# Reading a nanobody interface with a Herelleviridae DPS protein

A leucine sits midway along a loop of the DPS protein from Herelleviridae sp., and that loop and its neighboring helices form the site studied here. All structures and binding outcomes below come from computation, not measurement.

Target sequence: MHVHTGLSTEEEDKSAKLLNSLLADHFTLLLKTWQFHWNVVGDSFGSYHEAMLKLYEAEIERVDDVAERIRALGKRPLGSMDAMLTSTTILEFSMGEKVPEALKMWEIIRDDWDHVIQRIREIHGQIPEKDLATLNFLEDMIEAMEKEAWMNRSYTATSSQV

Starting nanobody: QVQLQESGGGLVQAGGSLRLSCAASGRPLDGFLVGWFRKAPGKEREFVAAIRVYGRKTYYADSVKGRFAFSRDNAKNTVYLQMNSLKPEDTAVYYCVATRYLSDDLSDPSLWPYWGQGTQVTVSS

A model of the two together, with the target as the first chain:
Amino acid sequence: MHVHTGLSTEEEDKSAKLLNSLLADHFTLLLKTWQFHWNVVGDSFGSYHEAMLKLYEAEIERVDDVAERIRALGKRPLGSMDAMLTSTTILEFSMGEKVPEALKMWEIIRDDWDHVIQRIREIHGQIPEKDLATLNFLEDMIEAMEKEAWMNRSYTATSSQV
Amino acid sequence: QVQLQESGGGLVQAGGSLRLSCAASGRPLDGFLVGWFRKAPGKEREFVAAIRVYGRKTYYADSVKGRFAFSRDNAKNTVYLQMNSLKPEDTAVYYCVATRYLSDDLSDPSLWPYWGQGTQVTVSS
């Protein structure tokens, strides 16, 4: 469907395609972060469990926000597990016989947040100039996620020199 | 589905270098962890190295650390493993491998559903 808000159909399609790839990344990150929330153990369980809850709740909101931005462009978001897995650039995590150490979970979260922030920058550089709302949406997301990335890195630090 | 094709194997004298290539078709490697296993006669398959293609984080077995290094050409959907200071113990068939999963144990062959056909590396003394 074409909407009549000042973008061409080609501009709408380009933004929506890029946003759908980001949607798949956020959906995958949601599952990984939620999985770690389910499984984290150790001396700092209470703080880690709560911190991971806040992260996956933020990912639920980001999945919804990206999907709704695609709808606002008059396009359809991805809507199946297969479509998400085909499009994502995020590695899933295969839980083995043992739950990994909490530090390992935080290192994966740190690396994945850095990954998605880089993806958002790459996508931003490809969004049509006239799609001001999508550019602003992505800029706000980078700001929020960079703050989270700093907090996530702090769980991996062994000294104040990080 | 991804299909992996290795190249760059061969015969080299100890202390020499080779560069292995792994080209992928079917899907972009951006969503994959890509690596190498090797199989020497009479030994089990052994993890050598892997790279998280997006973001370029690398993993090396202790036996090759400092001697082997990854690089990537995104335009060609290809990863490269530079193997320097080769030893007779490095003689093996080298298999390119790929997975969409990260795990605590990259040395487990079952983590890796996609395998190339293998390329022979022979290091003479």

The leucine is target Leu91. Numbering runs sequentially along each chain, not by an antibody scheme. Every change is made in the binder, starting from the best design so far, called the incumbent.

## 1. Positions 32 and 54

Phe32 in CDR1 grazes target Leu91, while Tyr54 in CDR2 lies against target His115, Arg119 and Glu122, hydrogen-bonding to the last two. Does threonine in place of Phe32, with arginine in place of Tyr54, cost any binding?

Prediction: Yes, much is lost, and no reliable pose emerges. Arginine may be repelled by target Arg119, though either change could be responsible.

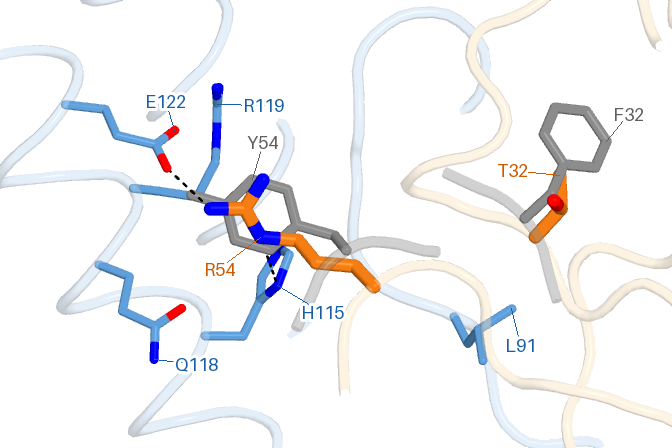
Arginine in place of Tyr54 and threonine in place of Phe32, with old side chains gray, new ones orange, and target residues including Leu91 and Arg119 blue. Only one of the repeated predictions is pictured each time, with dashes for its possible hydrogen bonds; a bond that most other predictions lack is treated as absent in the text.

## 2. Position 52

Arg52 in CDR2 touches target Leu91 and forms a salt bridge with target Asp112, near target Lys32. Does glutamate in place of Arg52 strengthen, weaken or preserve binding?

Prediction: Strengthens, by this estimate, making this mutant the incumbent. Glu52 keeps the leucine contact. Removing repulsion from target Lys32 plausibly outweighs losing the salt bridge.

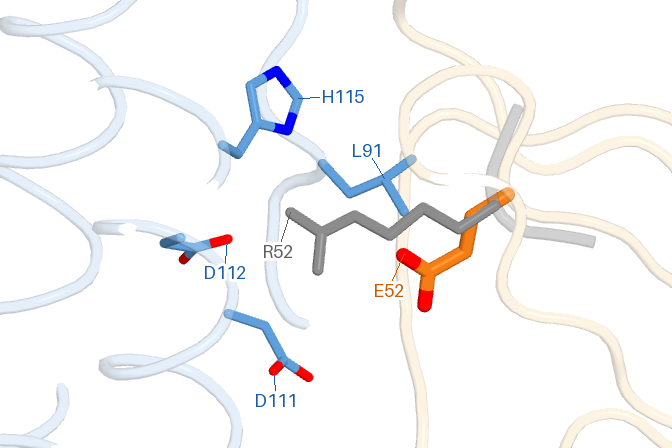
Glutamate in place of Arg52, with target Leu91, Asp111, Asp112 and His115.

## 3. Position 102

Leu102 in CDR3 forms backbone hydrogen bonds with target Glu92 and Ser94 and nestles against target Phe93 and Ile108. What is isoleucine in place of Leu102 likely to do to binding?

Prediction: Likely diminish it greatly. The binder has no dependable placement, perhaps because a side chain branching nearer the backbone fits poorly in this version of CDR3.

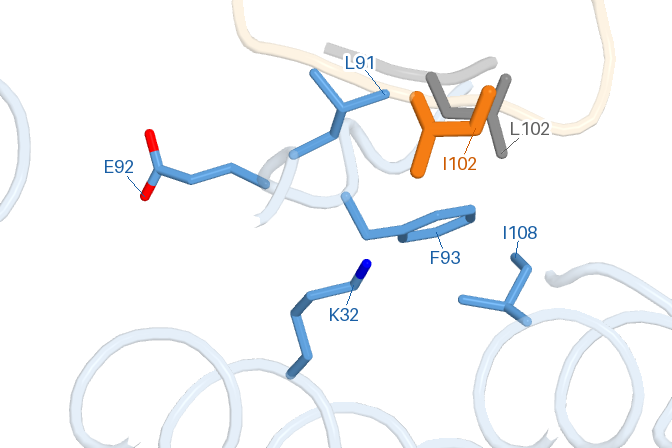
Isoleucine in place of Leu102, with target Leu91, Phe93 and Ile108.

## 4. Positions 31 and 100

Gly31 in CDR1 skims target Thr88, Thr89 and Leu91. Arg100 in CDR3 rests on target Leu85 and hydrogen-bonds to its backbone and that of target Glu92. Is serine in place of Gly31, with methionine in place of Arg100, worth pursuing?

Prediction: No, expected binding is far worse, with no convincing pose. Methionine's side chain cannot donate a hydrogen bond, and serine may restrict CDR1, but their effects are not separated.

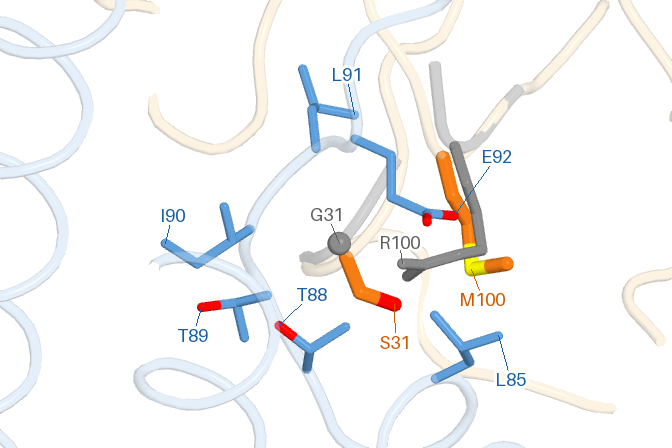
Methionine in place of Arg100 and serine in place of Gly31, overlaid on the earlier design's pose, with target Leu85, Thr89 and Glu92.

## 5. Positions 31 and 101

Gly31 lightly touches the target loop, and Tyr101 in CDR3 leans on target Glu92 and Ser94. Does glutamine in place of Gly31, with glycine in place of Tyr101, cost us anything?

Prediction: Yes, modelled binding falls sharply and the pose is uncertain. Both mutants replacing Gly31 fare badly, hinting that glycine matters there, although neither isolates it.

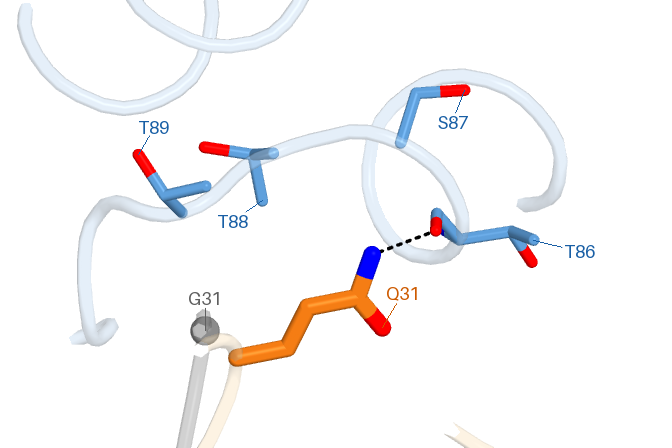
Glutamine in place of Gly31, with target Thr86 through Thr89.

## 6. Positions 99 to 102

Thr99 brushes target Leu91, and the next three CDR3 residues run along target Leu85 and Glu92 through Ser94. What is the best estimate for serine in place of Thr99, glutamine in place of Arg100, serine in place of Tyr101 and isoleucine in place of Leu102?

Prediction: Binding strengthens, and all four changes carry forward. Gln100 keeps arginine's contacts, while both serines touch only lightly. Ile102 retains the backbone bonds but packs against target Leu91 instead of Phe93 and Ile108. Since isoleucine alone fares badly, its smaller neighbors probably help accommodate it.

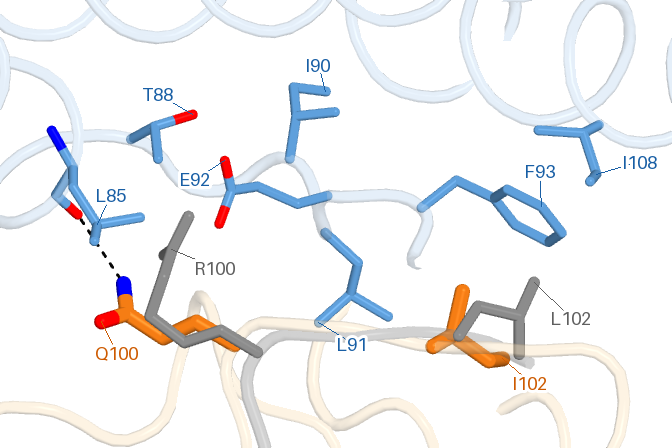
Glutamine in place of Arg100 and isoleucine in place of Leu102, with target Leu85, Leu91, Glu92 and Phe93.

## 7. Positions 30 and 32

In CDR1, Asp30 just reaches target Thr89, and Phe32 target Leu91. What are glutamate in place of Asp30 and valine in place of Phe32 likely to do?

Prediction: Likely diminish binding severely, leaving no trustworthy pose. Such faint contacts do not explain the loss; Phe32 may support the shape of CDR1.

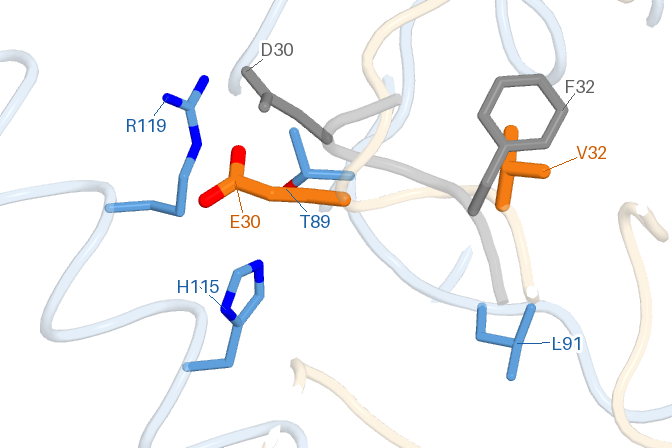
Glutamate in place of Asp30 and valine in place of Phe32, with target Thr89 and Leu91.

## 8. Positions 100 and 101

Gln100 hydrogen-bonds to target Leu85 and Glu92, while Ser101 grazes the target loop. Is arginine in place of Gln100, with tyrosine in place of Ser101, worth pursuing?

Prediction: No, computed binding is far worse and the pose unresolved. As in mutant 3, binder Arg100, Tyr101 and Ile102 occur together, suggesting an incompatible combination that Ser99 does not rescue.

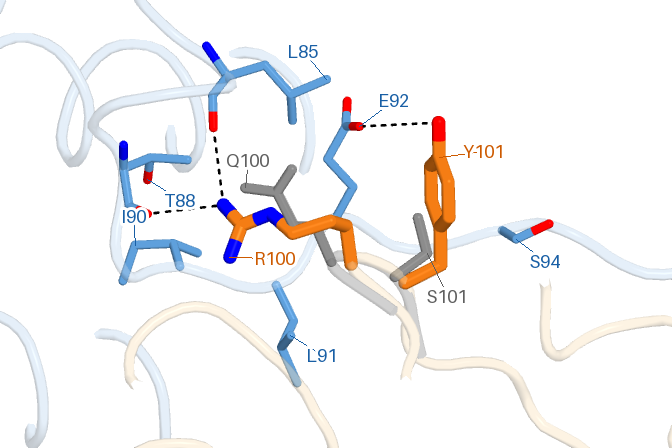
Arginine in place of Gln100 and tyrosine in place of Ser101, with target Leu85, Glu92 and Ser94.

## 9. Positions 30, 33, 101 and 103

Leu33 in CDR1 presses on target Leu91; binder Asp30, Ser101 and Ser103 skim the same loop. Is there a cost to asparagine in place of Asp30, phenylalanine in place of Leu33, alanine in place of Ser101 and arginine in place of Ser103?

Prediction: Yes, a large one, with no reliable placement. The bulkier phenylalanine or arginine could crowd the interface, but no single change can be blamed.

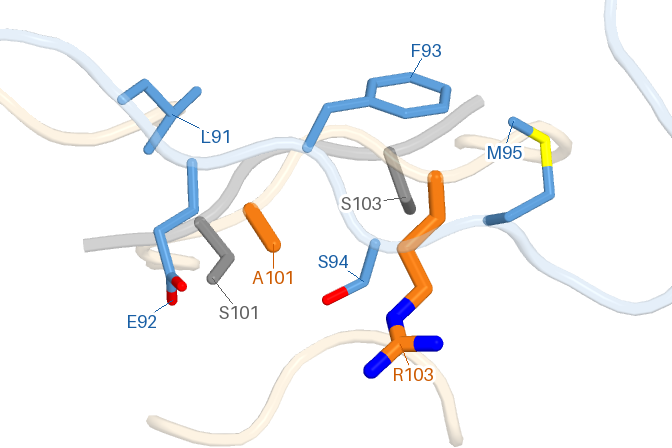
Arginine in place of Ser103 and alanine in place of Ser101, with target Leu91 through Met95.

## 10. Position 103

Ser103 in CDR3 makes glancing contact with target Phe93 and Ser94. Does glutamate in place of Ser103 strengthen, weaken or preserve binding?

Prediction: Weakens it greatly, by this estimate. Yet Glu103 packs against target Ser94, and binder Arg27 and Ser101 gain hydrogen bonds to target Leu85 and Ser94, respectively. These contacts leave the loss unexplained.

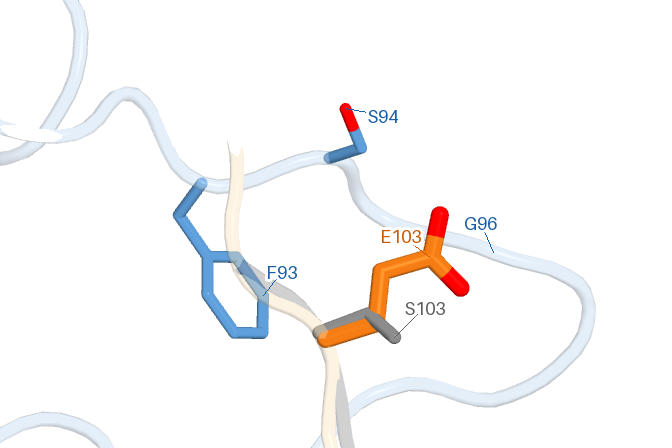
Glutamate in place of Ser103, with target Phe93, Ser94 and Gly96.

## 11. Positions 104 and 112

In CDR3, Asp104 hardly meets target Phe93, Pro100 and Lys104, and Trp112 has no lasting target contact. What are leucine in place of Asp104 and tyrosine in place of Trp112 likely to do?

Prediction: Likely enhance binding, so both join the incumbent. Leu104 settles against target Pro100 and Lys104, whose ring and hydrocarbon stem plausibly suit a nonpolar partner. Binder Tyr112 makes no steady contact but could contribute indirectly.

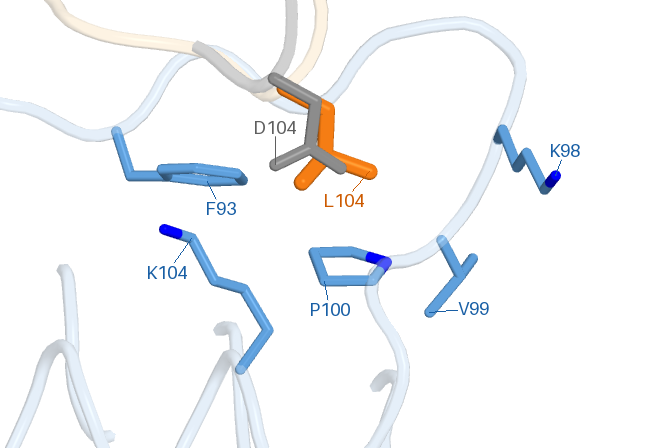
Leucine in place of Asp104, with target Phe93, Pro100 and Lys104.

## 12. Positions 54 and 104

Tyr54 lies on target His115 and Arg119 and hydrogen-bonds to target Glu122; Leu104 covers target Pro100 and Lys104. Is lysine in place of Tyr54, with glutamine in place of Leu104, worth pursuing?

Prediction: No, it is expected to bind worse. Lys54 still touches target His115 but approaches the like-charged Arg119, while binder Lys57 nears target Arg110. Gln104 keeps the proline contact and bonds to the backbone of target Lys98. Repulsion and reduced packing may outweigh that bond.

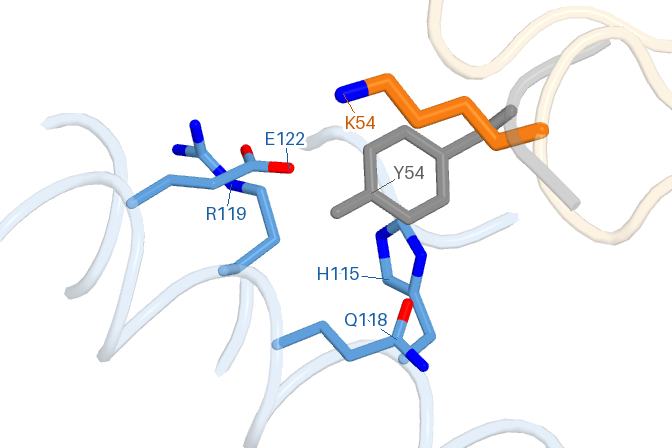
Lysine in place of Tyr54, with target His115, Arg119 and Glu122.

## 13. Positions 32, 52, 102 and 111

Glu52, Ile102 and, faintly, Phe32 meet target Leu91; Leu111 in CDR3 brushes target Ser94. Do tyrosine in place of Phe32, leucine in place of Glu52, valine in place of Ile102 and phenylalanine in place of Leu111 cost any binding?

Prediction: Yes, a great deal, and no credible pose remains. Disturbed packing around target Leu91 is one possible cause.

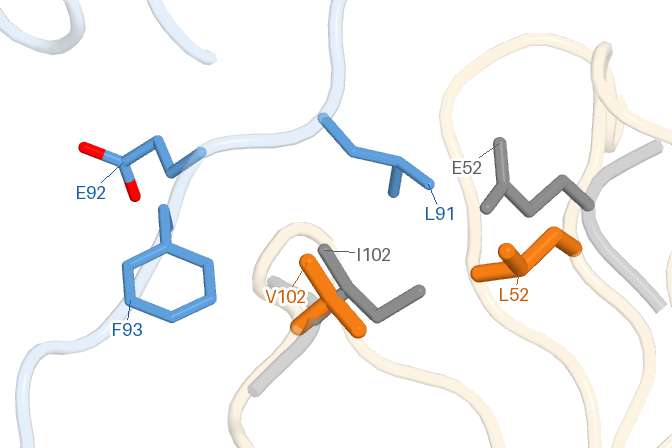
Valine in place of Ile102 and leucine in place of Glu52, with target Leu91 through Phe93.

## 14. Positions 54 and 55

Tyr54 contacts target His115 and Arg119 and hydrogen-bonds to target Glu122; its neighbor Gly55 has no stable target contact. Does phenylalanine in place of Tyr54, with asparagine in place of Gly55, strengthen, weaken or preserve binding?

Prediction: Strengthens, by this estimate, and both changes are kept. Phe54 lies against target His115, Gln118 and Arg119, suggesting that the ring matters more than the hydroxyl's bond. Asn55 gains no steady contact but might shape CDR2.

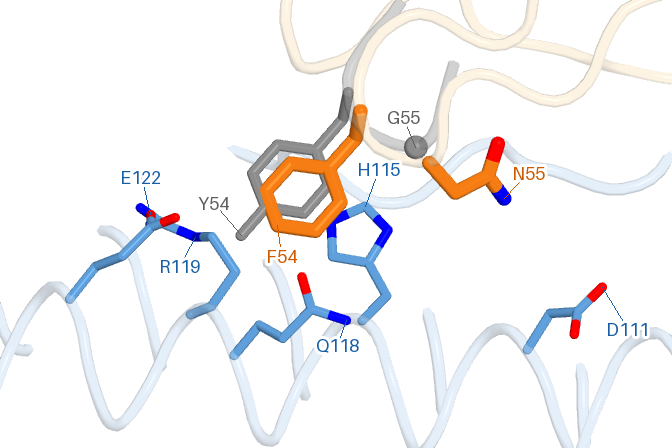
Phenylalanine in place of Tyr54 and asparagine in place of Gly55, with target His115, Gln118 and Arg119.

## 15. Positions 54, 100, 102 and 104

Phe54 rests on the helix bearing target His115, while Gln100, Ile102 and Leu104 meet target Leu85, Leu91 and Pro100, respectively. What are tyrosine in place of Phe54, arginine in place of Gln100, leucine in place of Ile102 and aspartate in place of Leu104 likely to do?

Prediction: Likely diminish binding, so the incumbent stands. Tyr54 regains its bond to target Glu122, Leu102 reaches target Phe93, and binder Ser101 bonds to target Ser94. However, Arg100 trades target Leu85 for Ile90, and Asp104 makes only faint contact. Lost packing at these two positions may outweigh the gains.

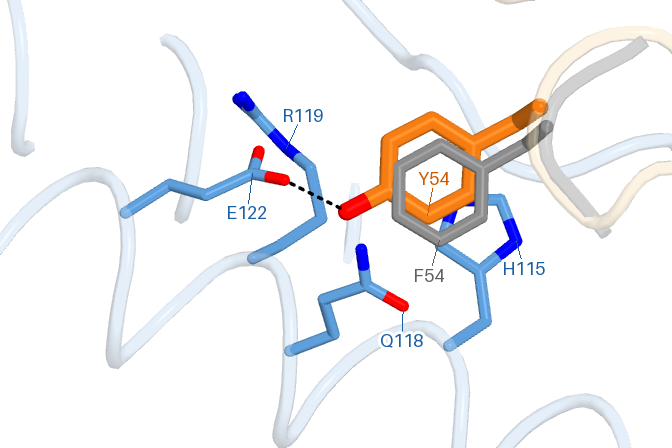
Tyrosine in place of Phe54, with target His115, Gln118, Arg119 and Glu122.

## What this target wants

The best design overall is mutant 14, predicted to bind far better than the start, with a confidently modelled interface.

Final sequence: QVQLQESGGGLVQAGGSLRLSCAASGRPLDGFLVGWFRKAPGKEREFVAAIEVFNRKTYYADSVKGRFAFSRDNAKNTVYLQMNSLKPEDTAVYYCVASQSISLDLSDPSLYPYWGQGTQVTVSS

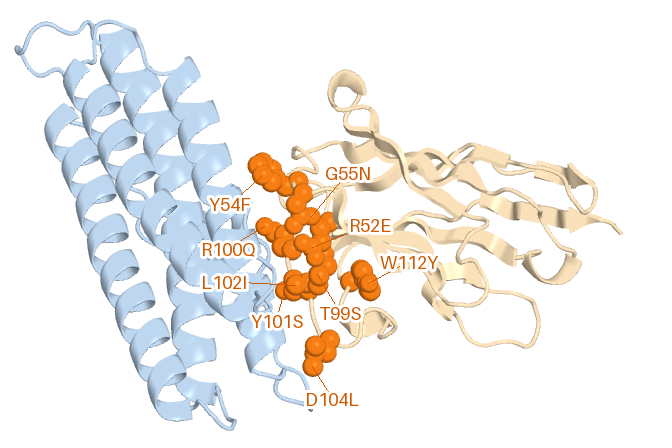
The whole final complex, with the target pale blue, the binder pale orange and side chains that differ from the start as orange spheres.

The predictions favor a CDR3 whose backbone at positions 100 and 102 pairs with target Glu92 and Ser94, while binder Leu33, Glu52 and Ile102 surround target Leu91. Hydrogen-bond donors at binder positions 27 and 100, arginine and glutamine, reach the backbone of target Thr86 and Leu85. The favored design also offers an aromatic ring at 54 to the helix around target His115, a nonpolar side chain at 104 to target Pro100, and small serines at 101 and 103.

The predictions disfavor arginine at binder position 52, glutamate at 103, and Ile102 alongside both Arg100 and Tyr101. More tentatively, since these changes never come alone, they argue against positive charge at 54 and against replacing binder Gly31 or Phe32.